The target is the molybdopterin synthase sulfur carrier subunit from unclassified Gammaproteobacteria.

Target sequence: MAVTVKFFANLRESVGISSTTVEYVPDMKIADVWKAAAKGKERPLGMLTAVNMEYAKDDVVIRDNDEVAFFPMVSGG

Starting minibinder: SERARRARANALDDLGFYVRAHRHLIPRNREGAAFFQQQALNLLRNLVRSDRENADRYRRLYRMLASGQVDETIRAAEEFAAE

Every structure and outcome here is a model's prediction, plausible but never checked by experiment.

## Mutant 1: Phe17

The first substitution is phenylalanine 17 to leucine, in the binder's first helix, where the ring rests on the target's Phe8, Ala69 and Phe71. The mutant is predicted to bind more weakly than the starting design, which remains the incumbent. The model cannot place it reliably, but leucine may underfill this hydrophobic patch.

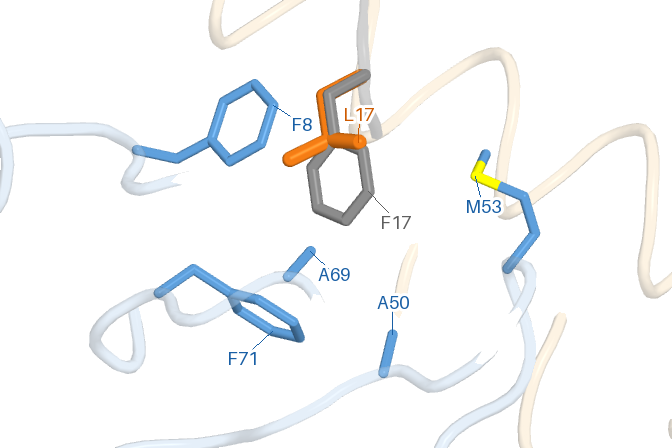
Phenylalanine 17 to leucine near target Phe8, Ala69 and Phe71, with the old side chain gray, the new one orange and target residues blue. Here and below, any dashes link polar atoms that lie close in one sampled model; the text follows the consensus of the predictions, so the two can differ.

## Mutant 2: Arg45

In the second helix, arginine 45 to glutamate replaces a hydrogen bond donor to the backbone of target Gly76. Predicted affinity is essentially unchanged, and the incumbent stays. Glutamate only grazes Gly76, so that bond probably contributes little.

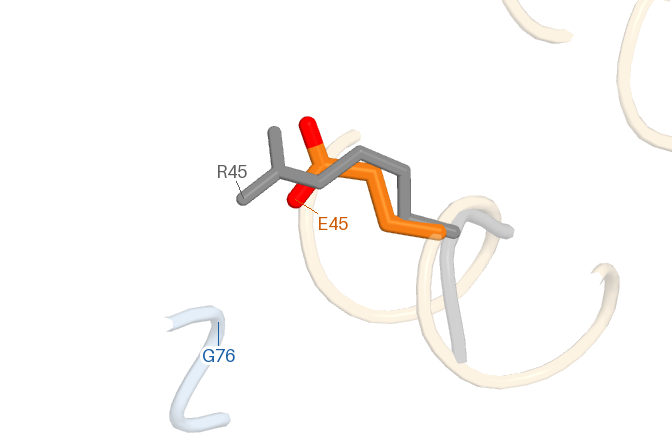
Arginine 45 to glutamate beside target Gly76.

## Mutant 3: Gln39

Glutamine 39 to valine alters a second-helix residue that hydrogen-bonds to the backbone of target Val74. This mutant is predicted to bind far more weakly. Its pose is uncertain, though valine's side chain cannot make that bond and also suits a helix less well.

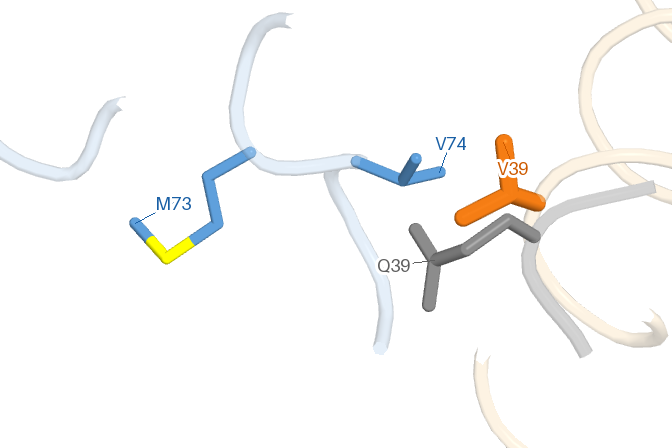
Glutamine 39 to valine near target Met73 and Val74.

## Mutant 4: Asn10

Asparagine 10 to alanine trims a first-helix side chain lying against target Arg12. Predicted affinity is lower. No dependable pose emerges, so lost contact with the arginine is only a possible cause.

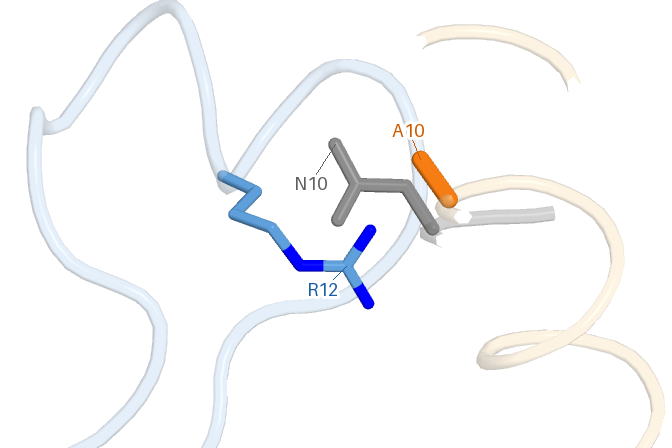
Asparagine 10 to alanine beside target Arg12.

## Mutant 5: Asn42

The binder's Asn42 lies along target Val74, Ser75 and Gly76, hydrogen-bonding to the Val74 backbone. With asparagine 42 to leucine, predicted affinity holds about level, and the substitution is not kept. Leucine touches only Val74, which the binder's Gln39 now also leans on. Hydrophobic contact may be making up for the missing bond.

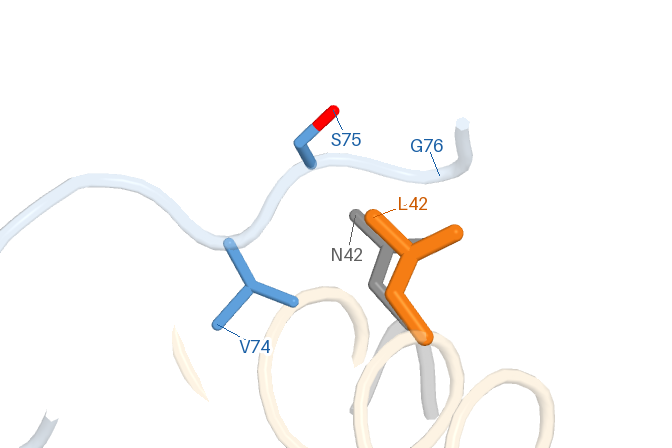
Asparagine 42 to leucine along target Val74, Ser75 and Gly76.

## Mutant 6: Asn10 and Phe17

Here asparagine 10 to phenylalanine accompanies phenylalanine 17 to methionine. The old residues meet target Arg12 and the Phe8, Ala69 and Phe71 patch, respectively. The pair is predicted to bind more weakly. Without a trustworthy pose or either substitution tested alone, the loss cannot be apportioned.

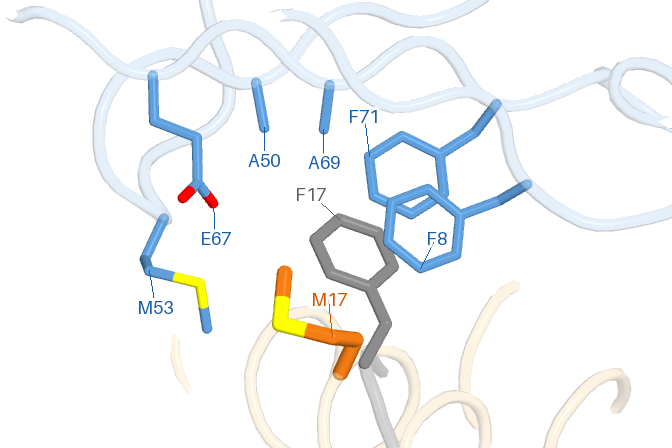
Phenylalanine 17 to methionine near target Phe8, Met53, Ala69 and Phe71.

## Mutant 7: Phe36 and Asn46

Phenylalanine 36 to leucine and asparagine 46 to serine both fall in the second helix. The ring contacts target Phe71, and the amide hydrogen-bonds to the backbone of target Ser75. Predicted affinity comes out lower. The binding geometry is unresolved, and either shortened side chain could be responsible.

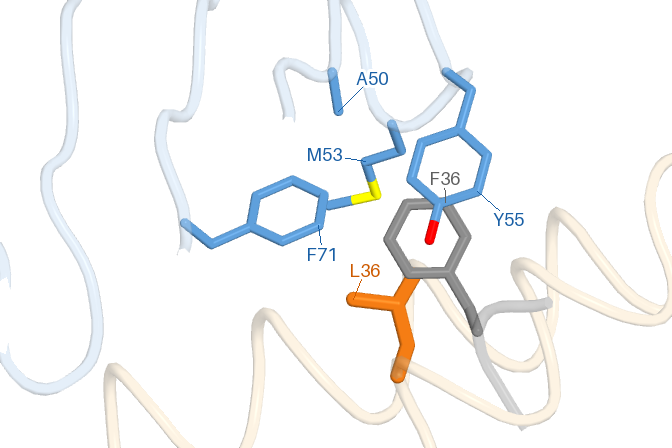
Phenylalanine 36 to leucine near target Met53, Tyr55 and Phe71.

## Mutant 8: Gln39

Glutamine 39 to tyrosine puts a ring in place of the amide bonded to the target's Val74 backbone. The mutant is predicted to bind more weakly, though the drop is smaller than with valine. Its placement is doubtful too, but both results suggest that glutamine's reach and hydrogen bonding are hard to replace.

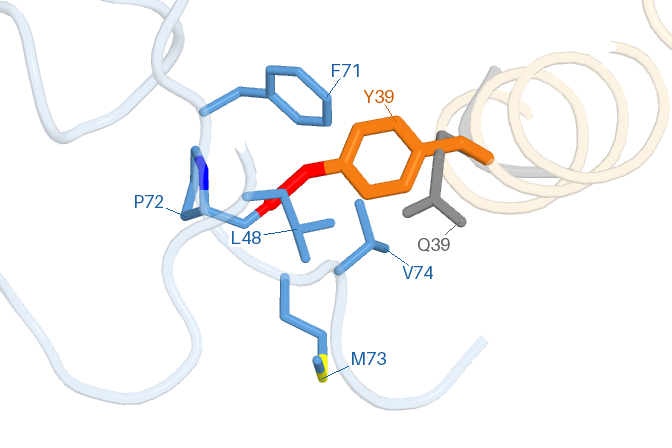
Glutamine 39 to tyrosine near target Phe71, Pro72, Met73 and Val74.

## Mutant 9: Phe35

Phenylalanine 35 to tyrosine adds a hydroxyl to a second-helix ring nestled against target Leu48, Phe71 and Met73. Predicted affinity is lower. The model settles on no clear pose, but a polar group could be costly to bury among these nonpolar neighbors.

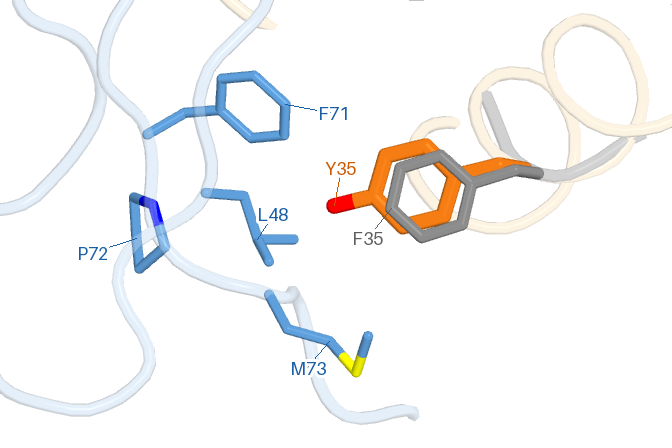
Phenylalanine 35 to tyrosine, overlaid on the earlier design's pose, near target Leu48, Phe71 and Met73.

## Mutant 10: Ala21 and Gln39

Alanine 21 to arginine is combined with glutamine 39 to tyrosine. The first-helix alanine just brushes target Met53, while the glutamine bonds to the target's Val74 backbone. This combination is predicted to bind far more weakly, with no reliable pose. Since Tyr39 alone costs less, arginine seems to add a penalty, perhaps by bringing charge to a hydrophobic spot.

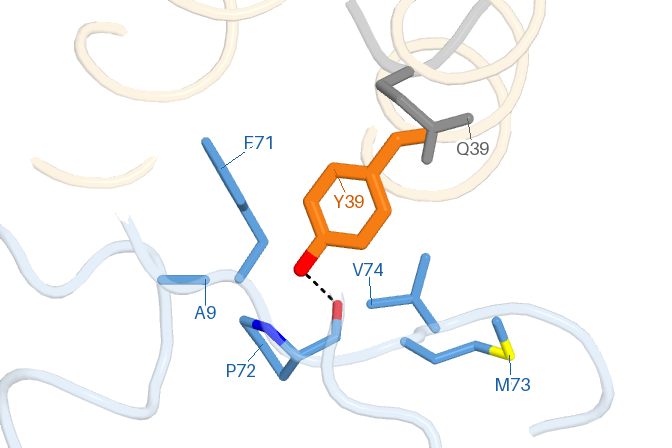
Glutamine 39 to tyrosine near target Phe71, Met73 and Val74.

## Mutant 11: Ala21

Alanine 21 to methionine lengthens the side chain that scarcely reaches target Met53. The mutant is predicted to bind far more tightly and becomes the incumbent. Met21 lies against target Ala50, Met53 and Glu54, and the binder's Gln39 gains packing against target Val74. A flexible, nonpolar chain probably fills space that alanine leaves empty. That evidently outweighs losing the salt bridge from binder Asp13 to target Arg12 and the contact from binder Leu25 to target Glu54.

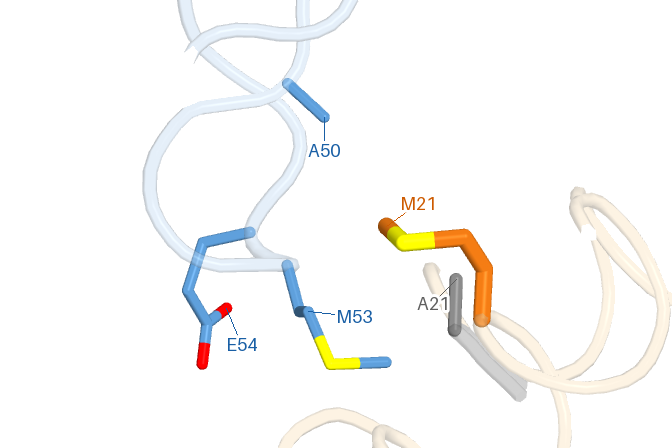
Alanine 21 to methionine near target Ala50, Met53 and Glu54.

## Mutant 12: Asn10

Asparagine 10 to alanine is now tried with Met21 in place, the asparagine still resting on target Arg12. Predicted affinity is much lower than the incumbent's. Alanine hardly reaches the arginine, which fits the earlier result, although so small a contact change does not readily explain so large a drop.

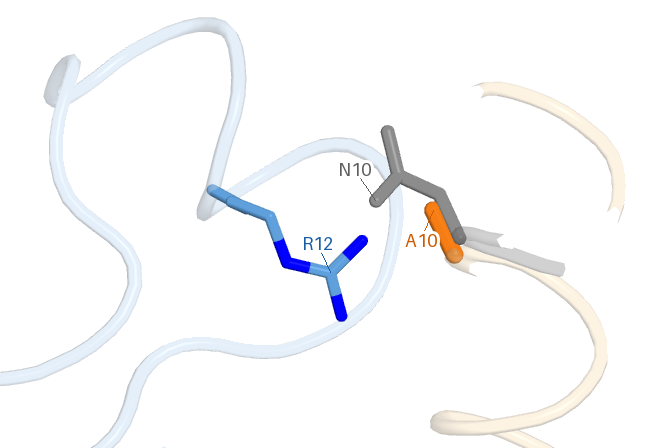
Asparagine 10 to alanine next to target Arg12.

## Mutant 13: Phe17

Phenylalanine 17 to leucine also returns on the Met21 background, where the ring covers target Phe8, Ala69 and Phe71. It is predicted to bind much more weakly. Leucine keeps both aromatic partners but loses Ala69, suggesting a poorer fit while the surrounding binder residues stay as they are.

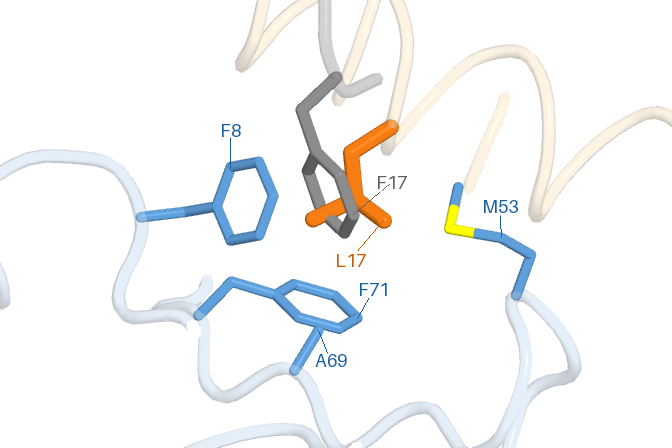
Phenylalanine 17 to leucine among target Phe8, Met53, Ala69 and Phe71.

## Mutant 14: Phe17

Phenylalanine 17 to valine puts a still smaller residue on the target's Phe8, Ala69 and Phe71 patch. Predicted affinity is again far lower. Valine reaches only the phenylalanines, and the interface shifts. Binder Met21 gains target Phe71, binder His24 hydrogen-bonds to the target's Met53 backbone, and binder Asn29 meets target Tyr55, while binder Asn10 leaves target Arg12. The additions apparently cannot repay the lost packing.

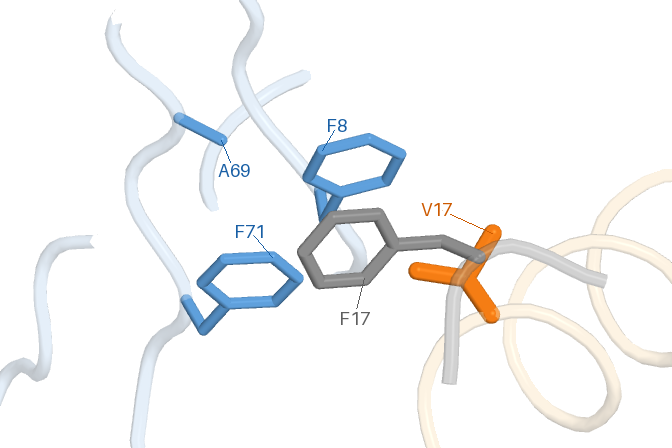
Phenylalanine 17 to valine facing target Phe8, Ala69 and Phe71.

## Mutant 15: Phe17 and Phe36

This mutant pairs phenylalanine 17 to leucine with phenylalanine 36 to alanine. Both rings touch target Phe71, and Phe17 also covers target Phe8 and Ala69. The pair is predicted to bind more tightly, and both substitutions join Met21 in the new incumbent.

Leu17 contacts target Phe8 and Phe71, and Ala36 touches target Tyr55. The binder's Met21 gains target Tyr55 and Phe71, while its Leu25 recovers target Glu54. Because Leu17 without Ala36 fares badly, Ala36 makes the difference in this setting, though it is never tested alone. Removing both rings may let the helices reseat, with Met21 taking up some of the vacated room.

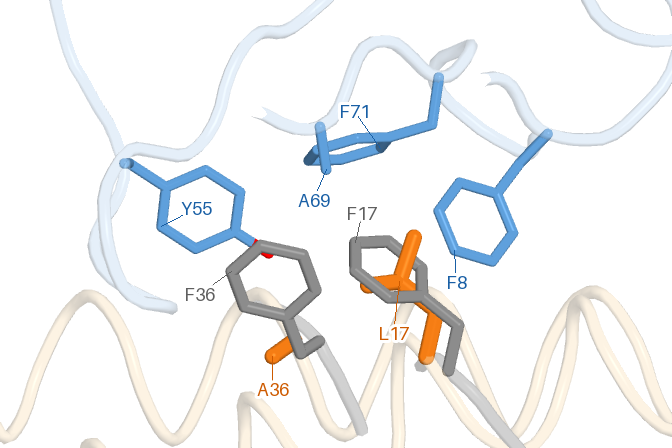
Phenylalanine 17 to leucine and phenylalanine 36 to alanine near target Phe8, Tyr55, Ala69 and Phe71.

## Mutant 16: Asp14

Aspartate 14 to phenylalanine replaces a first-helix residue that forms a salt bridge with target Arg12, touches target Ala9 and hydrogen-bonds to its backbone. Predicted affinity is higher, and this mutant takes over as the incumbent.

The ring spreads across target Phe8, Ala9, Phe71, Pro72 and Val74, and burying that nonpolar surface probably outweighs the polar bonds given up. Elsewhere, binder Asp13 leans on target Arg12, binder Leu17 on target Met53, and binder His24 on target Glu54. The binder's Asn10, Ala36 and Gln39 lose their contacts with target Arg12, Tyr55 and Met73, respectively.

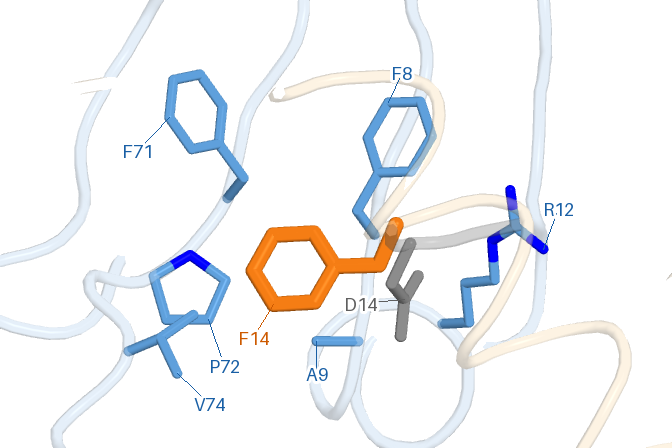
Aspartate 14 to phenylalanine among target Phe8, Ala9, Arg12, Phe71, Pro72 and Val74.

## The resulting design

The best design overall carries Phe14, Leu17, Met21 and Ala36. It is predicted to bind far more tightly than the starting design, and its interface is modelled with confidence.

Final sequence: SERARRARANALDFLGLYVRMHRHLIPRNREGAAFAQQQALNLLRNLVRSDRENADRYRRLYRMLASGQVDETIRAAEEFAAE

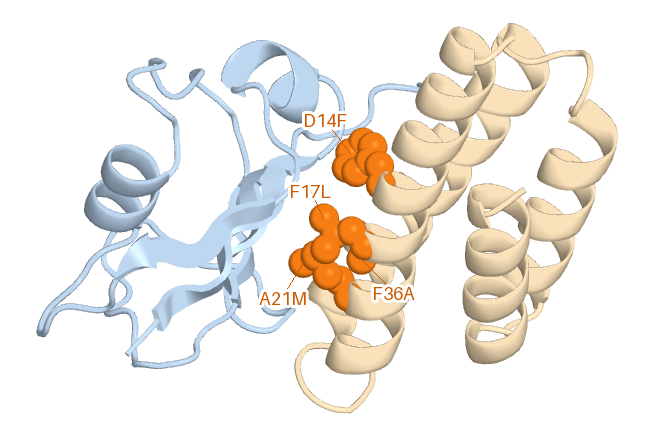
The whole final complex, with the target pale blue, the binder pale orange and side chains that differ from the start as orange spheres.

## What the target wants

The predictions favor a hydrophobic first-helix face, made of binder Phe14, Leu17, Tyr18 and Met21, centered on the target's Phe71 and extending to its Phe8, Met53, Tyr55 and Val74. Position 14 suits an aromatic ring, and position 21 a long, flexible nonpolar chain. Positions 17 and 36 are best chosen together, since leucine at 17 is favored only alongside alanine at 36. At 35, phenylalanine is preferred to tyrosine.

Polar contacts border this core. Binder Asp13 forms a salt bridge with target Arg12, and binder His24 hydrogen-bonds to target Glu54. The binder's Gln39, Asn42 and Asn46 bond to the target's backbone at Val74 and Ser75. Of these amides, Gln39 has the clearest case for being kept, whereas position 42 tolerates leucine. Nearby position 45 accepts a charge reversal.

The predictions argue against valine or tyrosine at 39, shrinking position 17 on its own, and probably arginine at 21. Alanine at 10 is also disfavored in both backgrounds tried, although Asn10 no longer rests on target Arg12 in the final complex.